# Side-chain changes in a nanobody against a Gymnopus DRBM domain

The target, a DRBM domain-containing protein from Gymnopus androsaceus JB14: MAEHPRTALNNWSARTGKNIFYQEQRFGPQHAEVWIVKVYVDGEQYGAGQATRKETAKEAAAIQAVNVLRNYGHQV

The starting nanobody (VHH): QVQLVESGGGLVQAGGSLRLSCAASGFTFGLKVMYWYRQAPGKEREWVAAINEEFGLIRYADSVKGRFTISRDNAKNTVYLQMNSLKPEDTAVYYCNVNYVDLSGSEYDYWGQGTQVTVSA

Here is the predicted structure of the unmutated complex.
């Protein structure tokens, strides 16, 4: 399954009017930072991810959110 | 208002142990990362340990690895630093620090007042 989960969320957001918000935070010392990202849909958390690169952490969080939305029956 | 209160410091002989606590209150929704720092007289504040329990992420400074253990009790909203095999070089004021990001994405740093740890030879 080839996926771009952030793109899938963005397209779904545009179709449905639901708000997607990424909350981002650094963790650890400056020379060994990890990014922690949570994804919210209309203020509720639907996913979380962590990685050494911010964009990778965002993708990981988005994957979880897509899976949750699909489990609820949404066409993401 | 966010409040951080450190406790558990004191005087101990080299080789001994201490457990520090940082009780946090006043947080609302958002991401929190908790840190321990220390500052010895005449030196710059240095990072000691960090914890984020959501993902099980824990980091230590090389100088304390294997001797110090950071942990968190979510029910009490408290972070601990178990310090074993203490050395005179560990003498410092220890500070709890929280980096907090709210739901709007605004970032805040909170610091406690510190607790003194003194390790005698």
């Amino acid at each position: 399954m080839a996926e771009h989960p952030r793109t899938a969320l963005n397209n779904w957001s545009a179709r449905t009017g639901k708000n997607i918000f990424y909350q981002e935070q650094r963790f650890g010392p400056q020379h060994a930072e990890v990014w922690i990202v949570k994804v919210y849909v209309d203020g509720e958390q639907y996913g979380a991810g962590q990685a050494t690169r911010k964009e990778t952490a965002k993708e990981a969080a988005a994957i979880q959110a897509v899976n949750v939305l699909r489990n609820y029956g949404h066409q993401v | 208002q966010v409040q951080l209160v450190e406790s558990g410091g004191g005087l101990v002989q080299a080789g001994g142990s201490l457990r520090l606590s940082c009780a946090a209150s006043g947080f609302t929704f958002g991401l929190k990362v908790m840190y321990w720092y220390r500052q010895a007289p005449g030196k710059e504040r240095e990072w000691v340990a960090a914890i984020n329990e959501e993902f099980g992420l824990i980091r230590y400074a090389d100088s304390v690895k294997g001797r110090f253990t950071i942990s968190r009790d979510n029910a009490k909203n408290t972070v601990y630093l178990q310090m074993n095999s203490l050395k005179p070089e560990d003498t410092a004021v220890y500070y709890c620090n929280v980096n907090y990001v709210d739901l709007s994405g605004s970032e805040y740093d909170y610091w406690g007042q510190g607790t003194q740890v003194t390790v005698s030879a």

Numbering runs sequentially along each chain, without an antibody scheme. The site covers the target's strand residues F21, Q23–F27, V34, I36–K38, Y40, Q45 and A48–Q50, plus loop residues G28 and P29. The binder's CDR1 lies across target Q23, Q25, F27 and G28, CDR2 covers target F27, I36, K38 and Q50, and CDR3 hydrogen-bonds to target Q23 and Q25.

All structures and binding effects here are computed, and none has been checked by experiment. Each candidate modifies the baseline, the best design so far. Residues belong to the binder unless labelled as the target's.

## V33→K, N52→F and D102→E

Together these changes are predicted to impair binding. In the baseline, V33 rests against target Q25 and F27, N52 against target F27 and I36, and D102 makes a backbone hydrogen bond to target Q23. The candidate cannot be placed reliably. Crowding near target F27 is plausible, but no single change can be blamed.

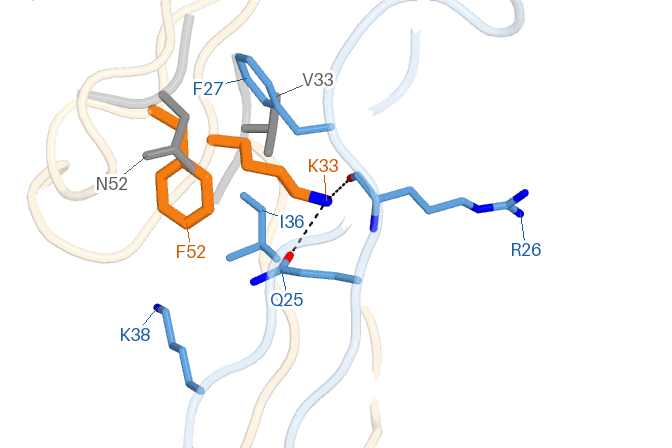
V33→K and N52→F near target Q25, F27 and I36, with old side chains gray, new ones orange and target residues blue. Dashes in these pictures mark polar contacts in a single prediction; only those that persist from model to model count as bonds in the text.

## K32→I

Predicted affinity is lower with K32→I. This CDR1 lysine only grazes target Q25, and the isoleucine version has no dependable binding geometry. So marginal a contact does not explain the loss.

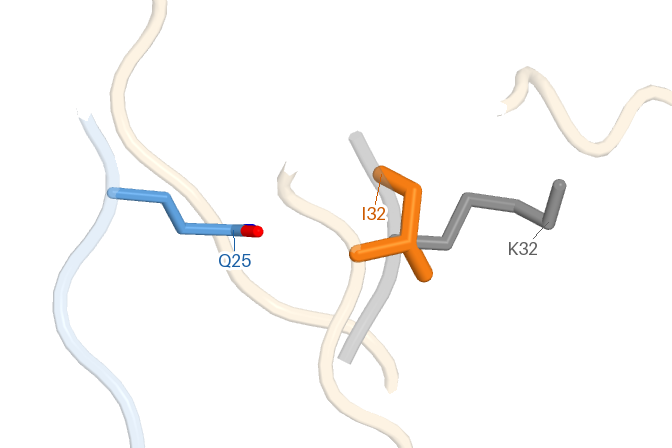
K32→I beside target Q25, overlaid on the baseline pose.

## I58→F

I58→F is expected to enhance affinity greatly and becomes the baseline. Either residue at this CDR2 position just brushes target F27. Nearby, F55 gains contact with target K38, while N52 and L57 lose target I36. The aromatic ring may act indirectly, by adjusting how the loop sits.

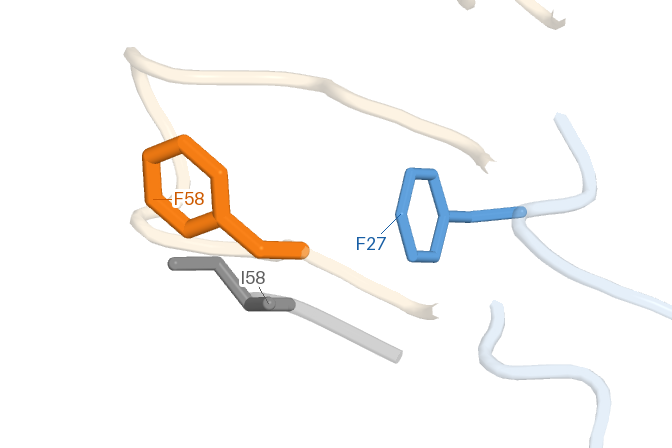
I58→F with target F27.

## K32→I alongside F58

On the new baseline, K32→I is computed to be strongly unfavorable. Again the lysine's light touch on target Q25 gives way to an uncertain complex, so F58 does not rescue this change.

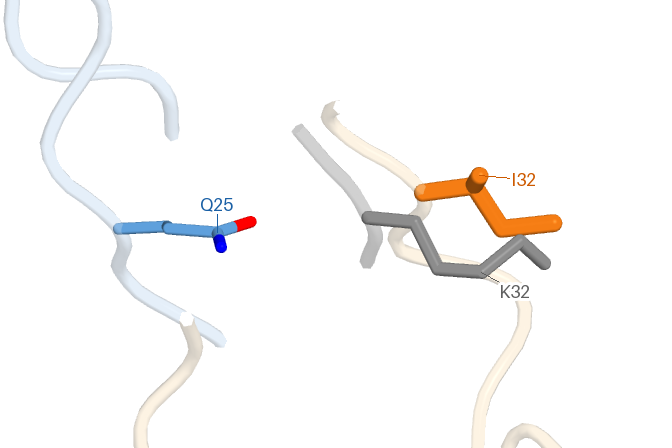
K32→I and target Q25, superimposed on the baseline pose.

## G30→S, L31→F and S104→K

The modelled interaction gets much weaker with this trio. L31 normally nestles among target Q23, E24, Q25, I36 and K38, whereas G30 and S104 merely skim target Q23 and F21, respectively. No reliable pose emerges. A rigid ring may fit poorly at 31, though the other changes could contribute.

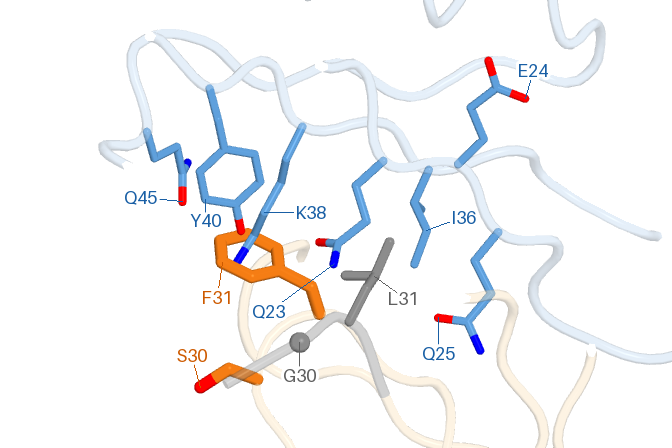
L31→F and G30→S near target Q23, Q25, I36 and K38, laid onto the baseline pose.

## L31→Y, V33→R and N52→F

This combination is expected to reduce affinity sharply. It enlarges the side chains lying against target Q25, F27 and their neighbors, and the binder's placement becomes uncertain. The added bulk probably exceeds the room available.

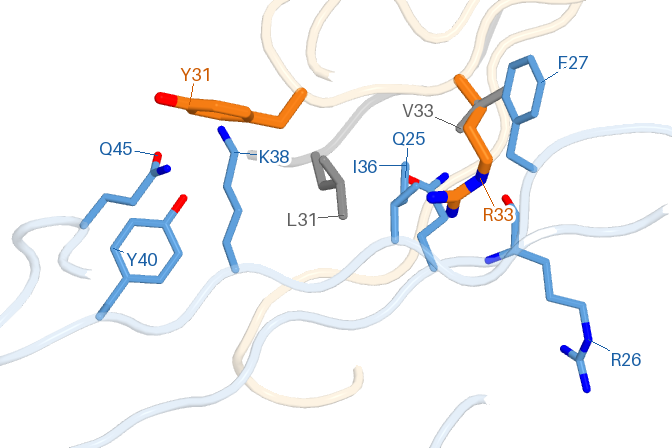
V33→R and L31→Y near target Q25, F27 and K38, overlaid on the baseline pose.

## L31→M, K32→I and M34→D

These changes are predicted to improve binding, and all three are carried forward. M31 keeps leucine's contacts with target Q23, E24, Q25, I36 and K38, as a flexible nonpolar chain readily could. I32 still grazes target Q25, and position 34 has no persistent target contact before or after.

The contacts don't explain the gain, and neither M31 nor D34 is tested alone. Since K32→I was unfavorable by itself, its effect seems to depend on its neighbors.

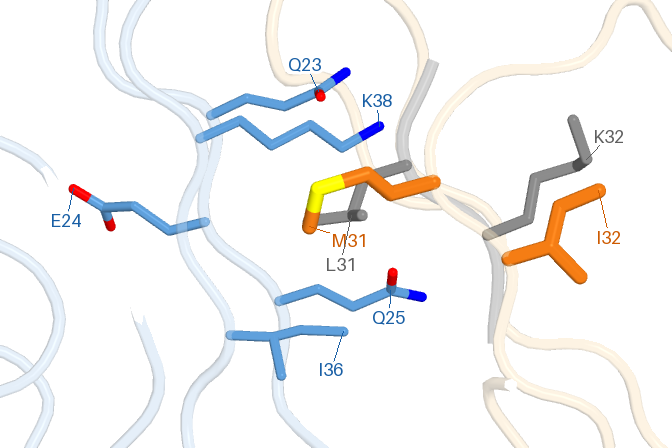
L31→M and K32→I with target Q23, E24, Q25, I36 and K38.

## F58→I

Predicted affinity is about the same after this reversion, so the baseline keeps F58. Contact with target F27 stays marginal. N99 gains a hydrogen bond to target Q25, while F55 loses its backbone bond to target Q50. The earlier advantage of phenylalanine apparently depends on the surrounding sequence.

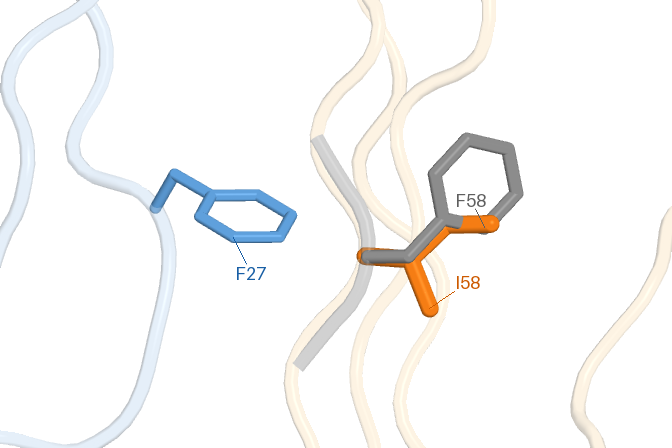
F58→I next to target F27.

## F55→V

F55→V is computed to be highly unfavorable. The CDR2 phenylalanine spreads over target I36, K38, A48 and Q50, with a backbone hydrogen bond to the last. Valine yields no trustworthy pose, probably because it is too short to cover this largely nonpolar patch.

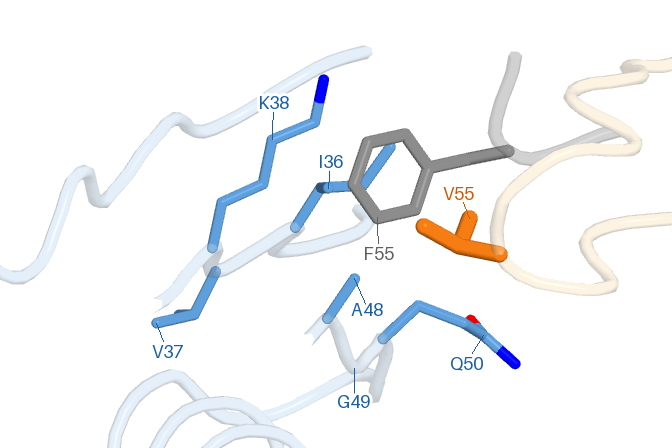
F55→V with target I36, K38, A48 and Q50.

## Y35→Q

With Y35→Q, the modelled interaction gets far weaker. Tyrosine both lies against target G28 and hydrogen-bonds to its backbone, whereas glutamine keeps only the bond. The binder shifts, pulling M31 off target Q23, E24 and Q25. New contacts, including F29 with target Y40 and D34 with target Q25, do not compensate. The ring's fit against glycine likely matters beyond the hydrogen bond.

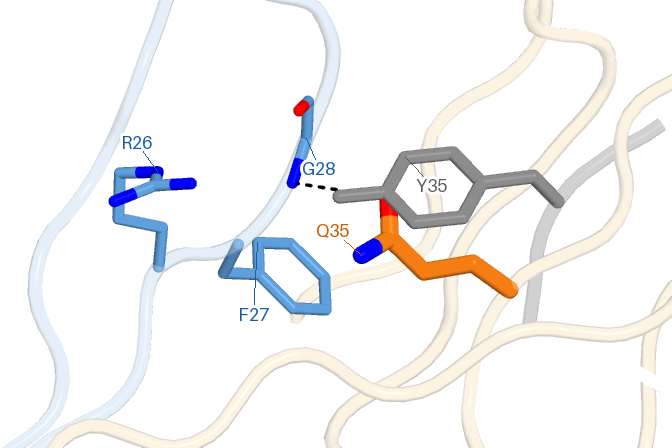
Y35→Q beside target R26, F27 and G28.

## N52→V, F58→R and D102→M

Predicted affinity is much lower for this set. Beforehand, N52 contacts target F27, F58 brushes it, and D102 bonds to target Q23 through the backbone. Afterward the complex is too uncertain to read. Backbone bonding needs no particular side chain, but replacing aspartate could still reshape CDR3.

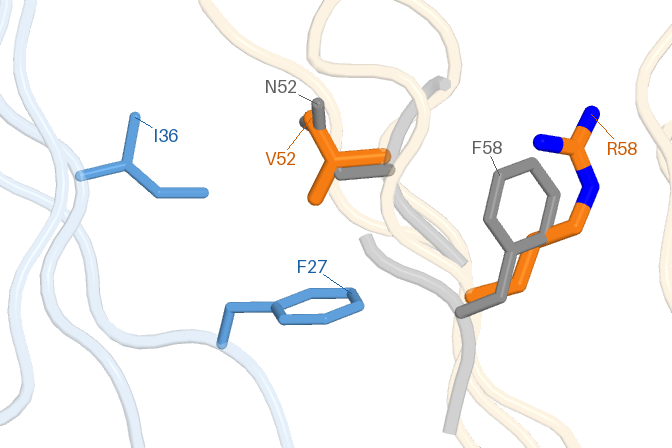
N52→V and F58→R near target F27 and I36.

## L57→Y

L57→Y is predicted to impair binding severely. Leucine fits against target F27 and Q50, and with tyrosine the model finds no convincing arrangement. A longer, rigid side chain with a polar tip probably cannot use the same space.

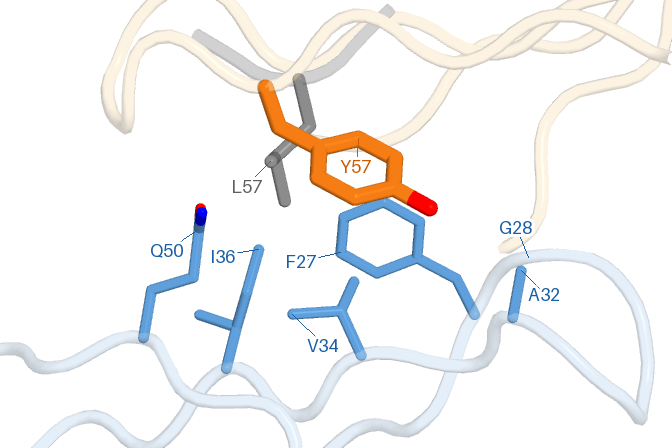
L57→Y among target F27, V34, I36 and Q50.

## N52→W, F58→W and D102→N

This candidate is expected to reduce affinity substantially. Tryptophans replace N52, which leans on target F27, and F58, which skims it, while the residue bonded to target Q23 loses its charge. No dependable pose results. Crowding is a reasonable guess, although the effects cannot be separated.

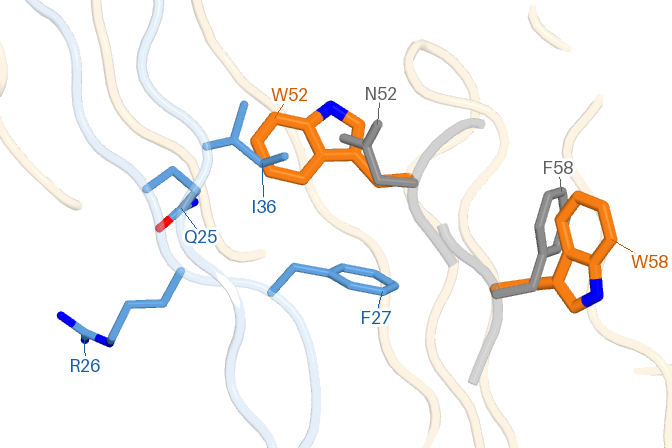
N52→W and F58→W around target Q25, F27 and I36.

## G105→L

G105→L is computed to be roughly neutral and is not kept. The CDR3 glycine hardly reaches target F21, whereas leucine settles against target F21 and Q23. Extra contact at this edge brings no predicted benefit, perhaps because losing glycine's backbone freedom offsets it.

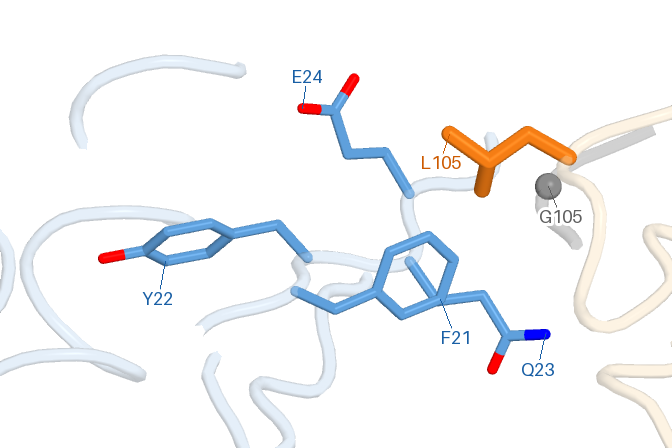
G105→L with target F21 and Q23.

## Y35→S, F58→Y and Y100→N

The modelled interaction gets considerably weaker here. S35 loses tyrosine's hold on target G28, and Y58 remains peripheral to target F27. Position 100 trades a slight touch on target Q25 for contact with target R26. The binder shifts and M31 leaves target Q23, E24 and Q25. The resemblance to Y35→Q suggests, without proving, that the missing ring at 35 is responsible.

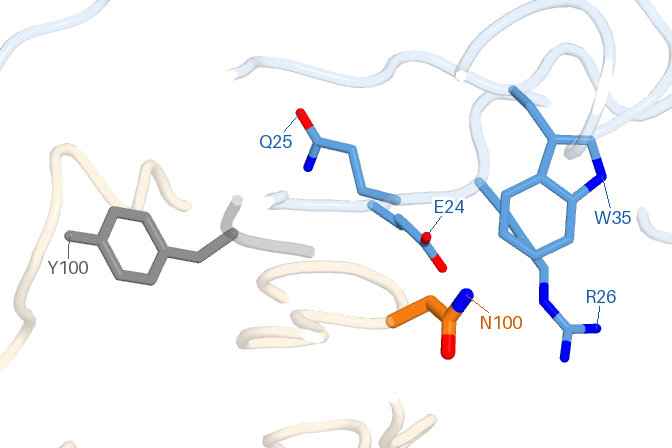
Y100→N near target E24, Q25 and R26, with the old binder laid onto the new pose.

## V33→L

Predicted affinity is far lower with V33→L. Valine sits against target Q25 and F27, but leucine keeps no stable target contact. M31 loses target Q23 and E24, and Y35 loses its bond to target G28, while E54 and R59 pick up target Q45 and P29, respectively. Even one extra carbon, with different branching, seems to unseat CDR1.

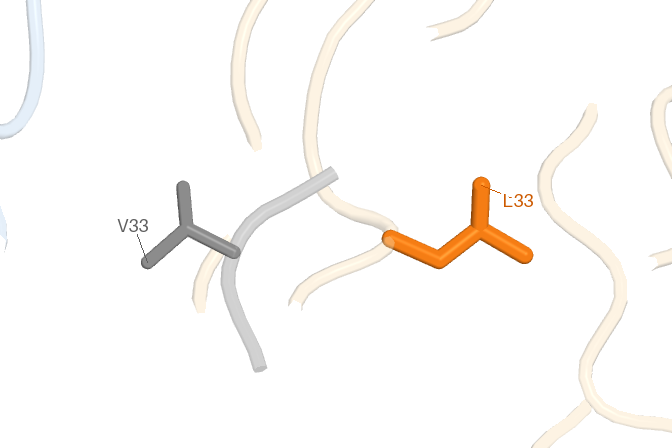
V33→L, with the old binder laid onto the new pose and no target residue close enough to draw.

## M31→D, D102→E and S104→K

These changes are computed to be very unfavorable. D31 forms a salt bridge with target K38 but gives up methionine's broad packing. E102 only grazes target Q23, losing the backbone bond, and position 104 stays marginal to target F21. F55 also loses its bond to target Q50, though N52 regains target I36. The new charge pair apparently cannot repay the combined losses.

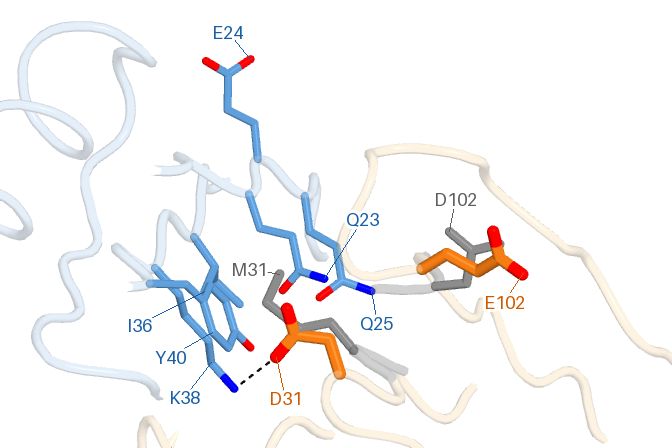
M31→D and D102→E with target Q23, Q25, I36 and K38.

## Y100→V

Y100→V is expected to enhance affinity and is kept. Both residues make only glancing contact with target Q25, but neighboring N99 gains a hydrogen bond to it. Valine favors an extended backbone and may help position CDR3. That bond also appeared with the neutral F58→I, so it may not be the whole explanation.

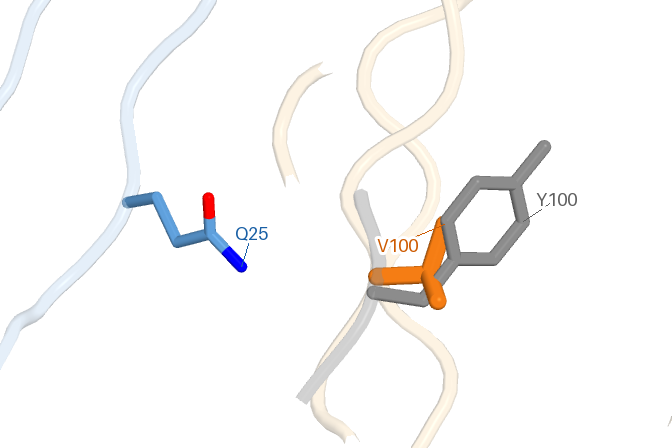
Y100→V beside target Q25.

## The resulting design

The best design combines L31→M, K32→I, M34→D, I58→F and Y100→V: QVQLVESGGGLVQAGGSLRLSCAASGFTFGMIVDYWYRQAPGKEREWVAAINEEFGLFRYADSVKGRFTISRDNAKNTVYLQMNSLKPEDTAVYYCNVNVVDLSGSEYDYWGQGTQVTVSA

Its interface is modelled with confidence, and its predicted affinity is far higher than that of the start.

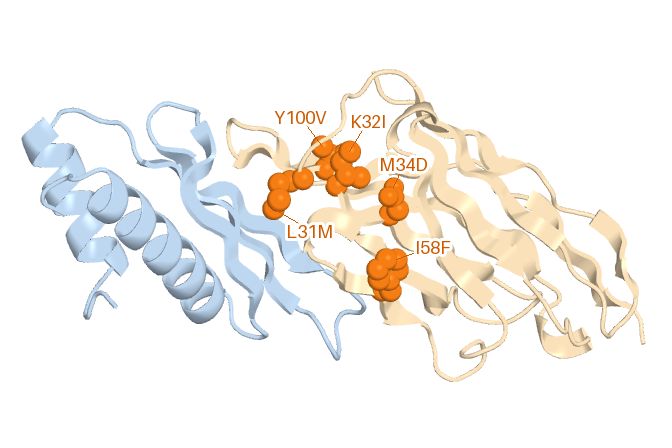
The final complex, with the target pale blue, the binder pale orange and side chains that differ from the start as orange spheres.

## What this target wants

The predictions favor a close fit over the target's strands. That means flexible, nonpolar methionine or leucine at 31, compact valine at 33 against target Q25 and F27, and tyrosine at 35 against target G28. In CDR2, they favor phenylalanine at 55 over target I36, K38 and A48, and leucine at 57 beside target F27.

The best model also retains W47 on target P29, A50, N52 and R59 around target F27, and L103 on target Y40. Its polar links include the E54 salt bridge to target K38 and hydrogen bonds from N99, V101 and D102 to target Q25 and Q23. None of these residues is varied alone.

The computed results argue against enlarging 33 or 57 and against removing the rings at 35 or 55. More tentatively, they disfavor aromatics at 31 or 52 and aspartate at 31. Predicted gains come from a conservative swap at 31 grouped with its neighbors and from positions that hardly meet the target, such as 58 and 100, and they can depend on the rest of the sequence.